# Interface mutations in a minibinder against lipoate--protein ligase

The binder covers a patch of strands on its target, where aromatic and aliphatic side chains lie between an aspartate-bearing loop and an acidic stretch of helix. The target is a lipoate--protein ligase from Bacteria candidate phyla, possibly a single domain of it.

Target sequence: MKFQATKKIPGGKLVSVKMETTSNGAANHISNVSIYGDFFLHPEDAITHVEQALQGLSTESSIQIFTQEIEKALAEKSASFIGVTPENLAEIIVDALHSNL

Starting 68-residue binder: DEEFSEETIEEVFEYVVRQARRNRGVSAETLIELIRFLLPGMPRKLIKRLVKRVLAELGLEADFDDED

A model of the two together, with the target as the first chain:
Amino acid sequence: MKFQATKKIPGGKLVSVKMETTSNGAANHISNVSIYGDFFLHPEDAITHVEQALQGLSTESSIQIFTQEIEKALAEKSASFIGVTPENLAEIIVDALHSNL
Amino acid sequence: DEEFSEETIEEVFEYVVRQARRNRGVSAETLIELIRFLLPGMPRKLIKRLVKRVLAELGLEADFDDED
């Protein structure tokens, strides 16, 4: 299943996610995610690692689990988001999943 | 007095222009945040001047026909 959601985070900034989910026989999981909007990631090439860290996660994951996975991916690349937080992104992802699944 | 050389500032400027070209939906506030991240301790007045340069570099040529 493919969908896109755009959310406003605190401060009025717009952030978008494009998501693809698949059923693996028993459960739905994230098969692809693209995150973009009014923010930067430094270094910018870490975005693939962040997006890959979300692949395979259950669509039923909590905000805390998504936050922790994003934080782990950032730490592995010594990367930082500017203008958005890992929790902001996790909230958007969970909200988008709940609205579309 | 200055922690950042002219060369460092210009390298950051060029980097920020490249990032903003990749993400044309970014706000001026987010550009300020990026520069503050890259050049910690730079006075806010100078950060804002640098953001204005970044915006001009992004093809705001209409600024010559529009009042600045």

All structures and binding outcomes described here come from computation, and none has been measured. The binder meets the target through helix 1, helix 2 and the loop between them. Each candidate adds mutations to the incumbent, the best design so far. Mutations always refer to the binder, and target residues are labelled as such.

## The two helices and the aromatic patch

Candidate 1 is Q19M/E33D/F37L. Gln19 lies against target Phe40 and hydrogen-bonds to target Glu44, Glu33 forms a salt bridge with target Lys13, and Phe37 covers target His42, Ser80 and Ile82. The predicted effect is strongly negative. No reliable bound arrangement emerges, so contacts cannot identify the cause.

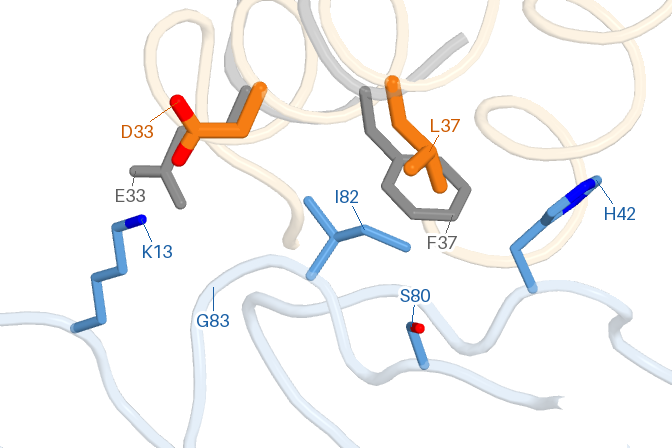
F37L and E33D near target Lys13, His42 and Ile82, with old side chains gray, new ones orange and target residues blue. Only one of the repeated predictions is pictured each time, with dashes for its possible hydrogen bonds; some don't hold up in repeat predictions, and the text doesn't count them.

Candidate 2, Y15S/E33A/L34Y, alters Tyr15, which hydrogen-bonds to target His42 and Glu44; Glu33, the partner of target Lys13; and Leu34, which rests on target Phe40 and Ile82. The predicted effect is positive, and this becomes the incumbent. Ser15 keeps a bond to target Glu44, Ala33 gives up the salt bridge, and Tyr34 adds packing and a hydrogen bond with target His42. Meanwhile, binder Arg18 pairs with target Glu44, and binder Gln19 switches its hydrogen bond to the backbone of target Leu41. Broader aromatic coverage may help, although no mutation is isolated.

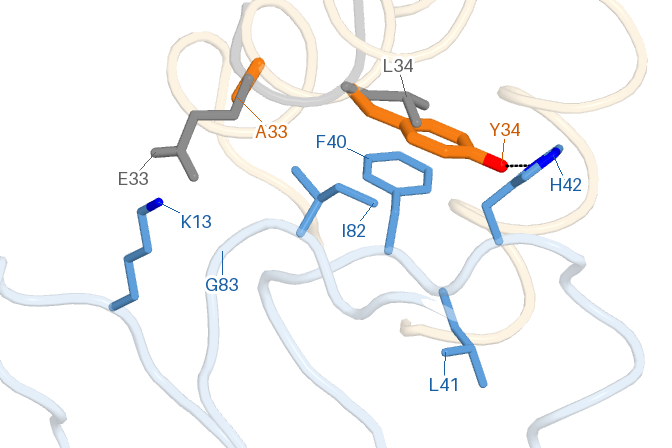
L34Y and E33A with target Lys13, Phe40, His42 and Ile82.

In candidate 3, R18V/Q19T/N23K, the outgoing Arg18 pairs with target Glu44, while Gln19 and Asn23 bond to the target backbone at Leu41 and at Gly37 and Phe39, respectively. Here the predicted effect is negative. Val18 makes no lasting contact, Thr19 retains only target Phe40, and Lys23 keeps target Phe39 but loses target Gly37. The thinner polar network probably explains the decline.

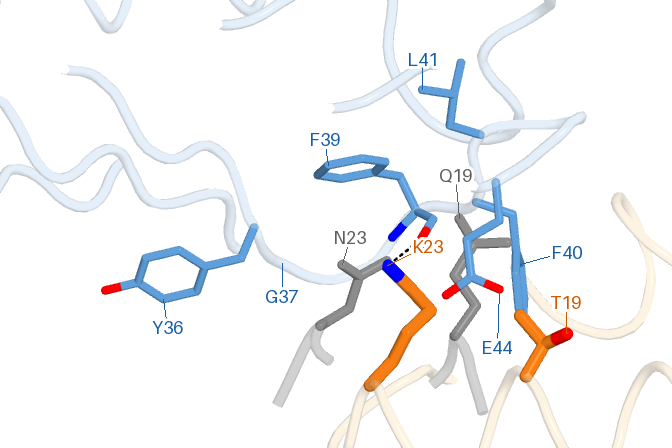
N23K and Q19T with target Gly37, Phe39, Phe40 and Leu41.

Candidate 4 carries E14A/L31M. Glu14 has no persistent target contact, and Leu31 leans on target Phe40. The predicted effect is positive, and both mutations join the incumbent. Ala14 stays off the interface, Met31 still meets target Phe40, and binder Tyr34 loses its hydrogen bond to target His42. Flexible methionine might fit the ring better, but the contacts do not explain the gain.

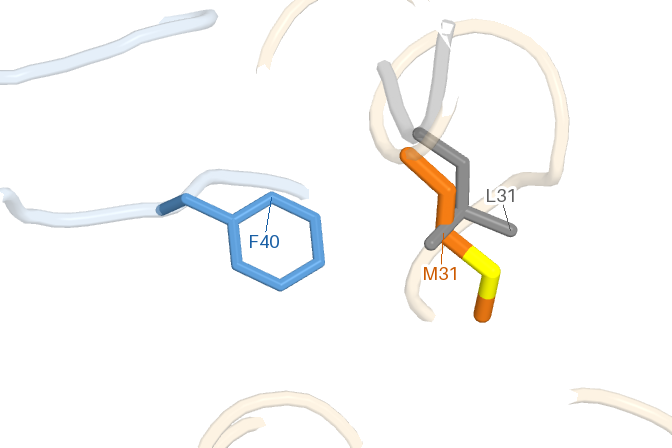
L31M beside target Phe40.

## The acidic edge and the helix 2 face

Candidate 5 is R18N/R22V/T30R. In the incumbent, Arg18 pairs with target Glu44, Arg22 reaches target Ile35, Ile47 and Glu51, and Thr30 hydrogen-bonds to target Lys13 and Asp38. A strongly negative effect is predicted. Asn18 and Val22 only graze the target, and Arg30 remains against target Asp38 without bonding to target Lys13. Losing the salt bridges to the acidic helix plausibly contributes.

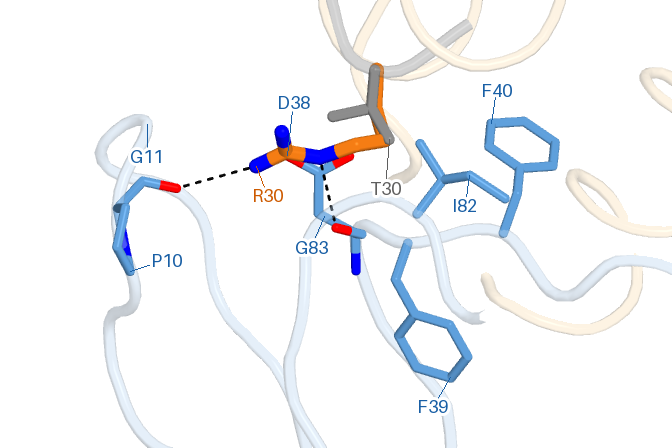
T30R with target Asp38, Phe39, Phe40 and Gly83.

Candidate 6, R18V/Y34K/L38Q, replaces the same Arg18, along with Tyr34, which covers target Phe40 and Ile82, and Leu38, which contacts target His42. Its predicted effect is strongly negative. The binder cannot be placed with confidence; polar side chains probably suit this largely nonpolar patch poorly, and valine cannot form a salt bridge.

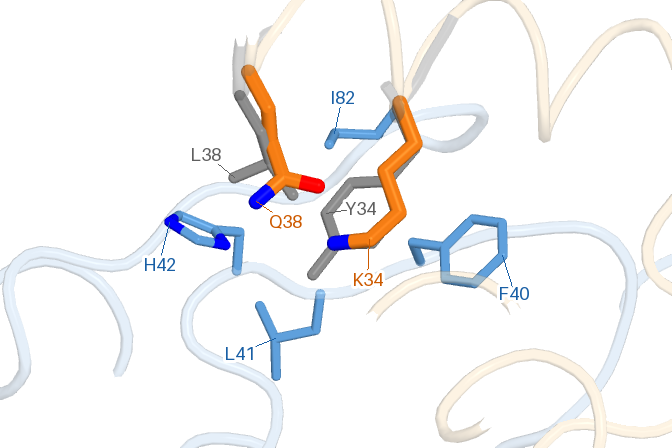
Y34K and L38Q with target Phe40, His42 and Ile82.

For candidate 7, M31R/Y34N, both original residues sit against target Phe40, with Tyr34 also touching target Ile82. The effect is predicted to be strongly negative. No dependable complex is obtained, which may reflect the cost of surrounding a phenyl ring with charged and polar groups.

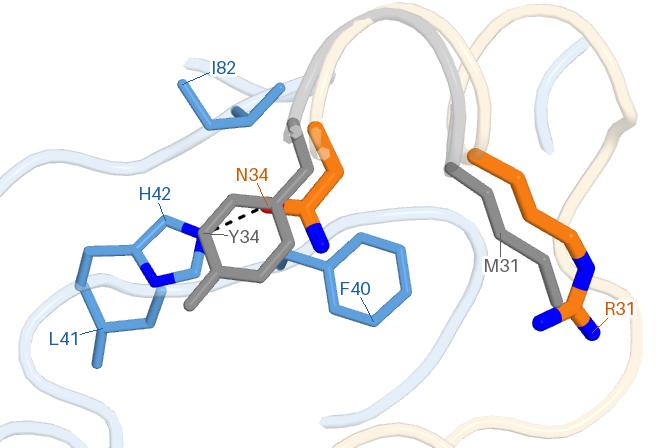
Y34N and M31R with target Phe40, His42 and Ile82.

## The exposed target backbone and the loops

Candidate 8 introduces R18N/N23D/V26I. Arg18 pairs with target Glu44, Asn23 bonds to the backbone of target Gly37 and Phe39, and Val26 touches target Phe40. The predicted effect is strongly negative. Ile26 preserves its contact, but Asn18 disengages and Asp23 loses the backbone bonds. Binder Arg22 shifts to target Glu44, leaving target Ile35 and Ile47. Unlike asparagine, aspartate has no side-chain hydrogen-bond donor, a likely handicap here.

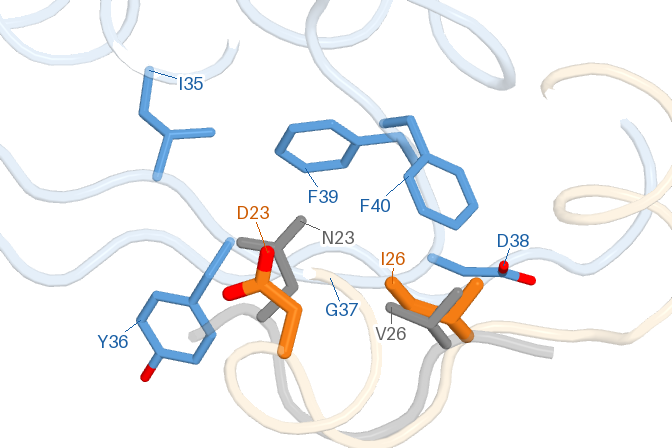
N23D and V26I with target Tyr36, Gly37, Phe39 and Phe40.

Candidate 9, Q19M/L38T, changes Gln19, bonded to the backbone of target Leu41, and Leu38, which lies against target His42. The pair has a strongly negative predicted effect. Met19 still contacts target Phe40 and Glu44, and Thr38 still meets target His42, but the backbone bond disappears. Packing alone may be a poor substitute for the glutamine amide, though the smaller threonine could also contribute.

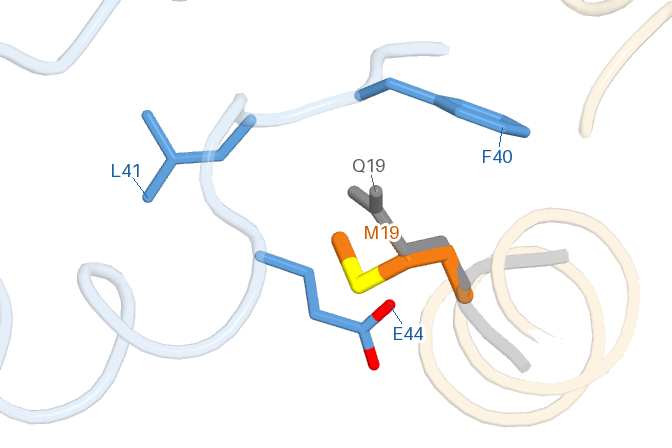
Q19M with target Phe40, Leu41 and Glu44.

Candidate 10 is G25N/S27Y/M31Y. Gly25 brushes target Asp38, Ser27 hydrogen-bonds to it through side chain and backbone, and Met31 rests on target Phe40. The prediction is a large negative effect. Asn25 and Tyr27 gain bonds to the backbone of target Phe39 and Gly12, respectively, and Tyr31 stays on target Phe40. However, the serine hydroxyl bond is gone, binder Val26 leaves target Phe40, and binder Thr30 releases target Lys13. The added bulk may distort the loop.

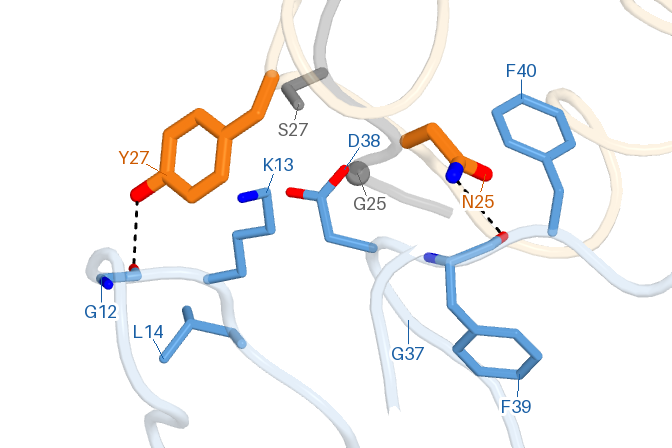
S27Y and G25N with target Gly12, Lys13, Asp38 and Phe39.

In candidate 11, S15E/Q19I/S27E, the original Ser15, Gln19 and Ser27 hydrogen-bond to target Glu44, Leu41 and Asp38, respectively. The predicted effect is strongly negative. Glu15 now sits near target Glu44 and Glu27 near target Asp38, while Ile19 cannot bond to the backbone. Repulsion between like charges probably compounds the lost hydrogen bonding.

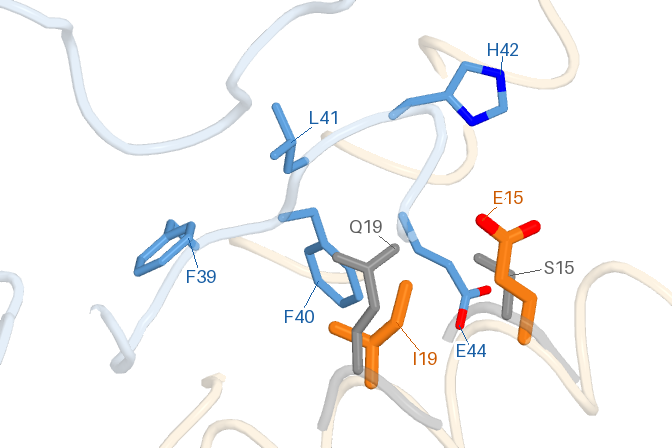
Q19I and S15E with target Phe40, Leu41 and Glu44.

## Around target Phe40 and Glu44

Candidate 12 carries A20G/R24F/Y34H. Ala20 lightly touches target Phe40, Arg24 lies along target Tyr36, and Tyr34 covers target Phe40 and Ile82. Together they have a strongly negative predicted effect. His34 and Gly20 keep similar contacts, but Phe24 leaves target Tyr36 and binder Asn23 loses its bond to target Gly37. Glycine may loosen helix 1, and histidine offers a smaller, more polar ring.

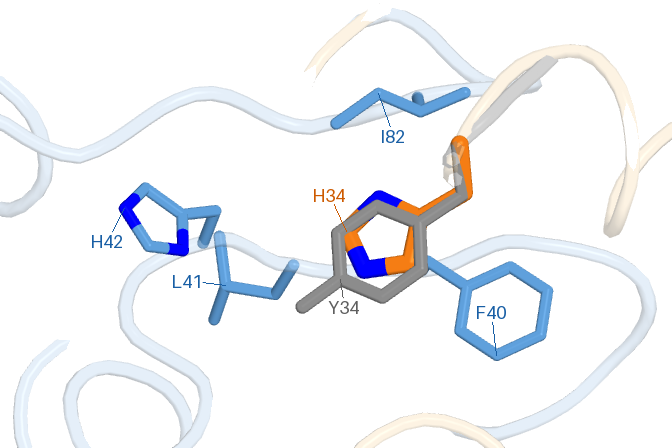
Y34H with target Phe40, His42 and Ile82.

Candidate 13, R18K/E29D, exchanges Arg18, paired with target Glu44, and Glu29, at the fringe of target Lys13. A negative effect is predicted. Asp29 remains marginal, and Lys18 scarcely reaches target Glu44. Positive charge alone seems insufficient, perhaps because the salt bridge needs arginine's reach and broad guanidinium group.

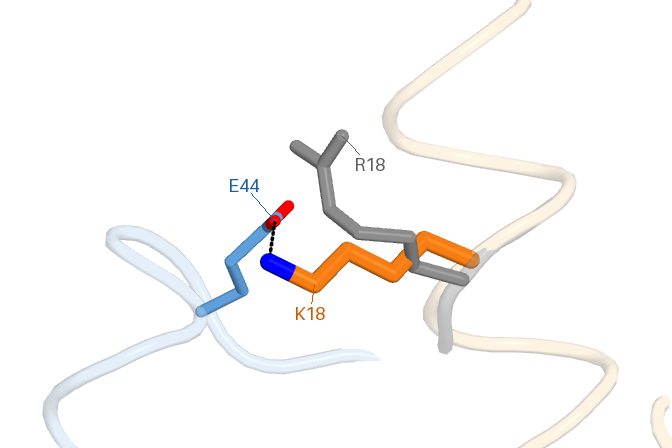
R18K beside target Glu44.

Candidate 14 is R18A/A33K, affecting that same arginine and Ala33, which skims target Ile82. The predicted effect is negative. Lys33 remains peripheral and Ala18 has no stable partner, making the lost salt bridge the likeliest cause.

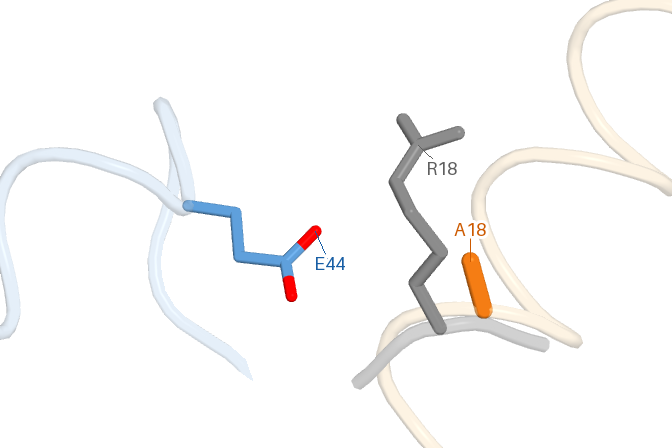
R18A beside target Glu44.

Candidate 15 introduces V16I/R18N/N23L. Val16 contacts target Phe40, Arg18 pairs with target Glu44, and Asn23 bonds to target Gly37 and Phe39. Its predicted effect is strongly negative. Ile16 maintains its packing, but Asn18 offers a hydrogen bond in place of the salt bridge. Leu23 keeps the main-chain link to target Gly37 and loses the bond to target Phe39, suggesting that the asparagine amide matters.

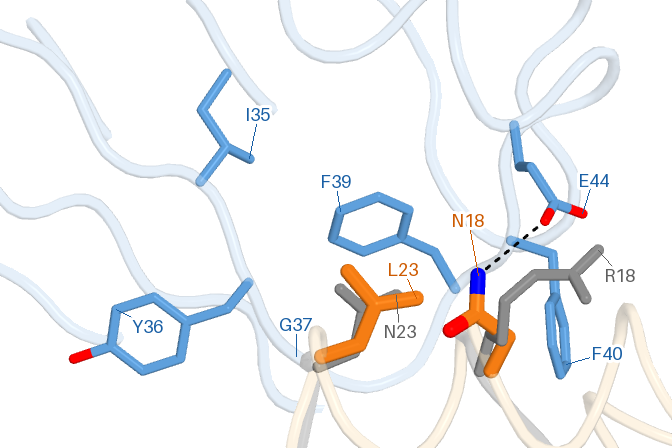
N23L and R18N with target Gly37, Phe39 and Glu44.

Candidate 16, R24G/Y34F, replaces Arg24, against target Tyr36, and Tyr34, against target Phe40 and Ile82. The predicted effect is roughly neutral, and the incumbent stays. Gly24 only grazes target Gly37 and Asp38, whereas Phe34 covers target Phe40, His42 and Ile82. The tyrosine hydroxyl and the Arg24 side chain appear dispensable, unless the mutations offset each other.

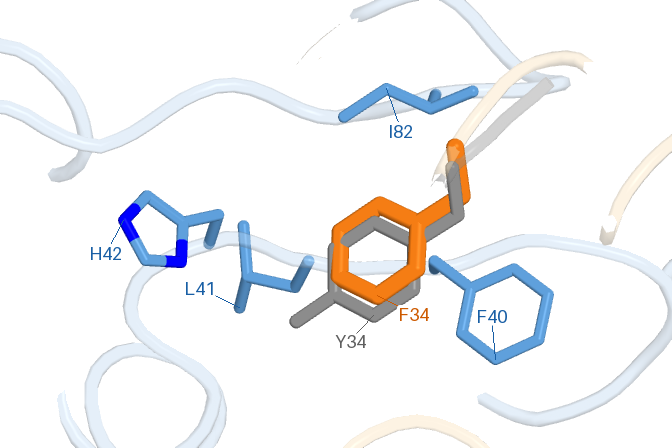
Y34F with target Phe40, His42 and Ile82.

## The interface as a whole

The best design is candidate 4, which carries E14A/Y15S/L31M/E33A/L34Y and is predicted to bind far better than the starting design.

Final sequence: DEEFSEETIEEVFASVVRQARRNRGVSAETMIAYIRFLLPGMPRKLIKRLVKRVLAELGLEADFDDED

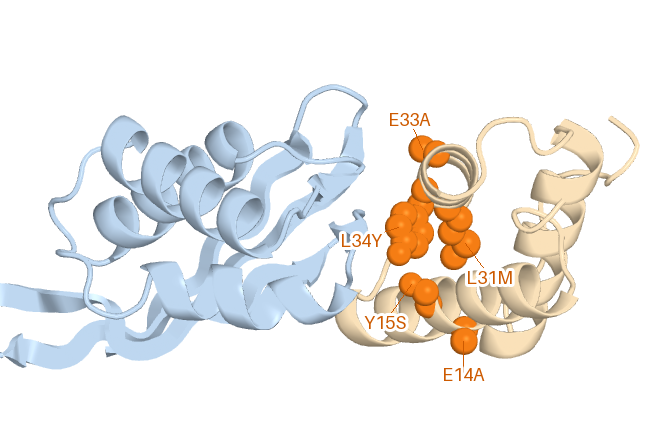
The final complex, with the target pale blue, the binder pale orange and side chains that differ from the start as orange spheres.

The predictions favor a nonpolar cover over target Phe40, His42 and Ile82, built from binder Val16, Val26, Met31, Phe37, Leu38 and a tyrosine or phenylalanine at position 34. Beside it, they favor the amides of binder Gln19 and Asn23 against the target backbone, and arginines at binder positions 18 and 22 facing target Glu44 and Glu51. Small hydroxyl residues at binder positions 15, 27 and 30 suit target Glu44 and Asp38.

Because the mutations come in groups, these preferences remain inferences. The predictions argue against acidic side chains beside the target's carboxylates, charged or small polar residues in the nonpolar cover, added bulk at binder loop positions 25 and 27, and any replacement of binder Arg18, Gln19 or Asn23 that sacrifices its polar contacts.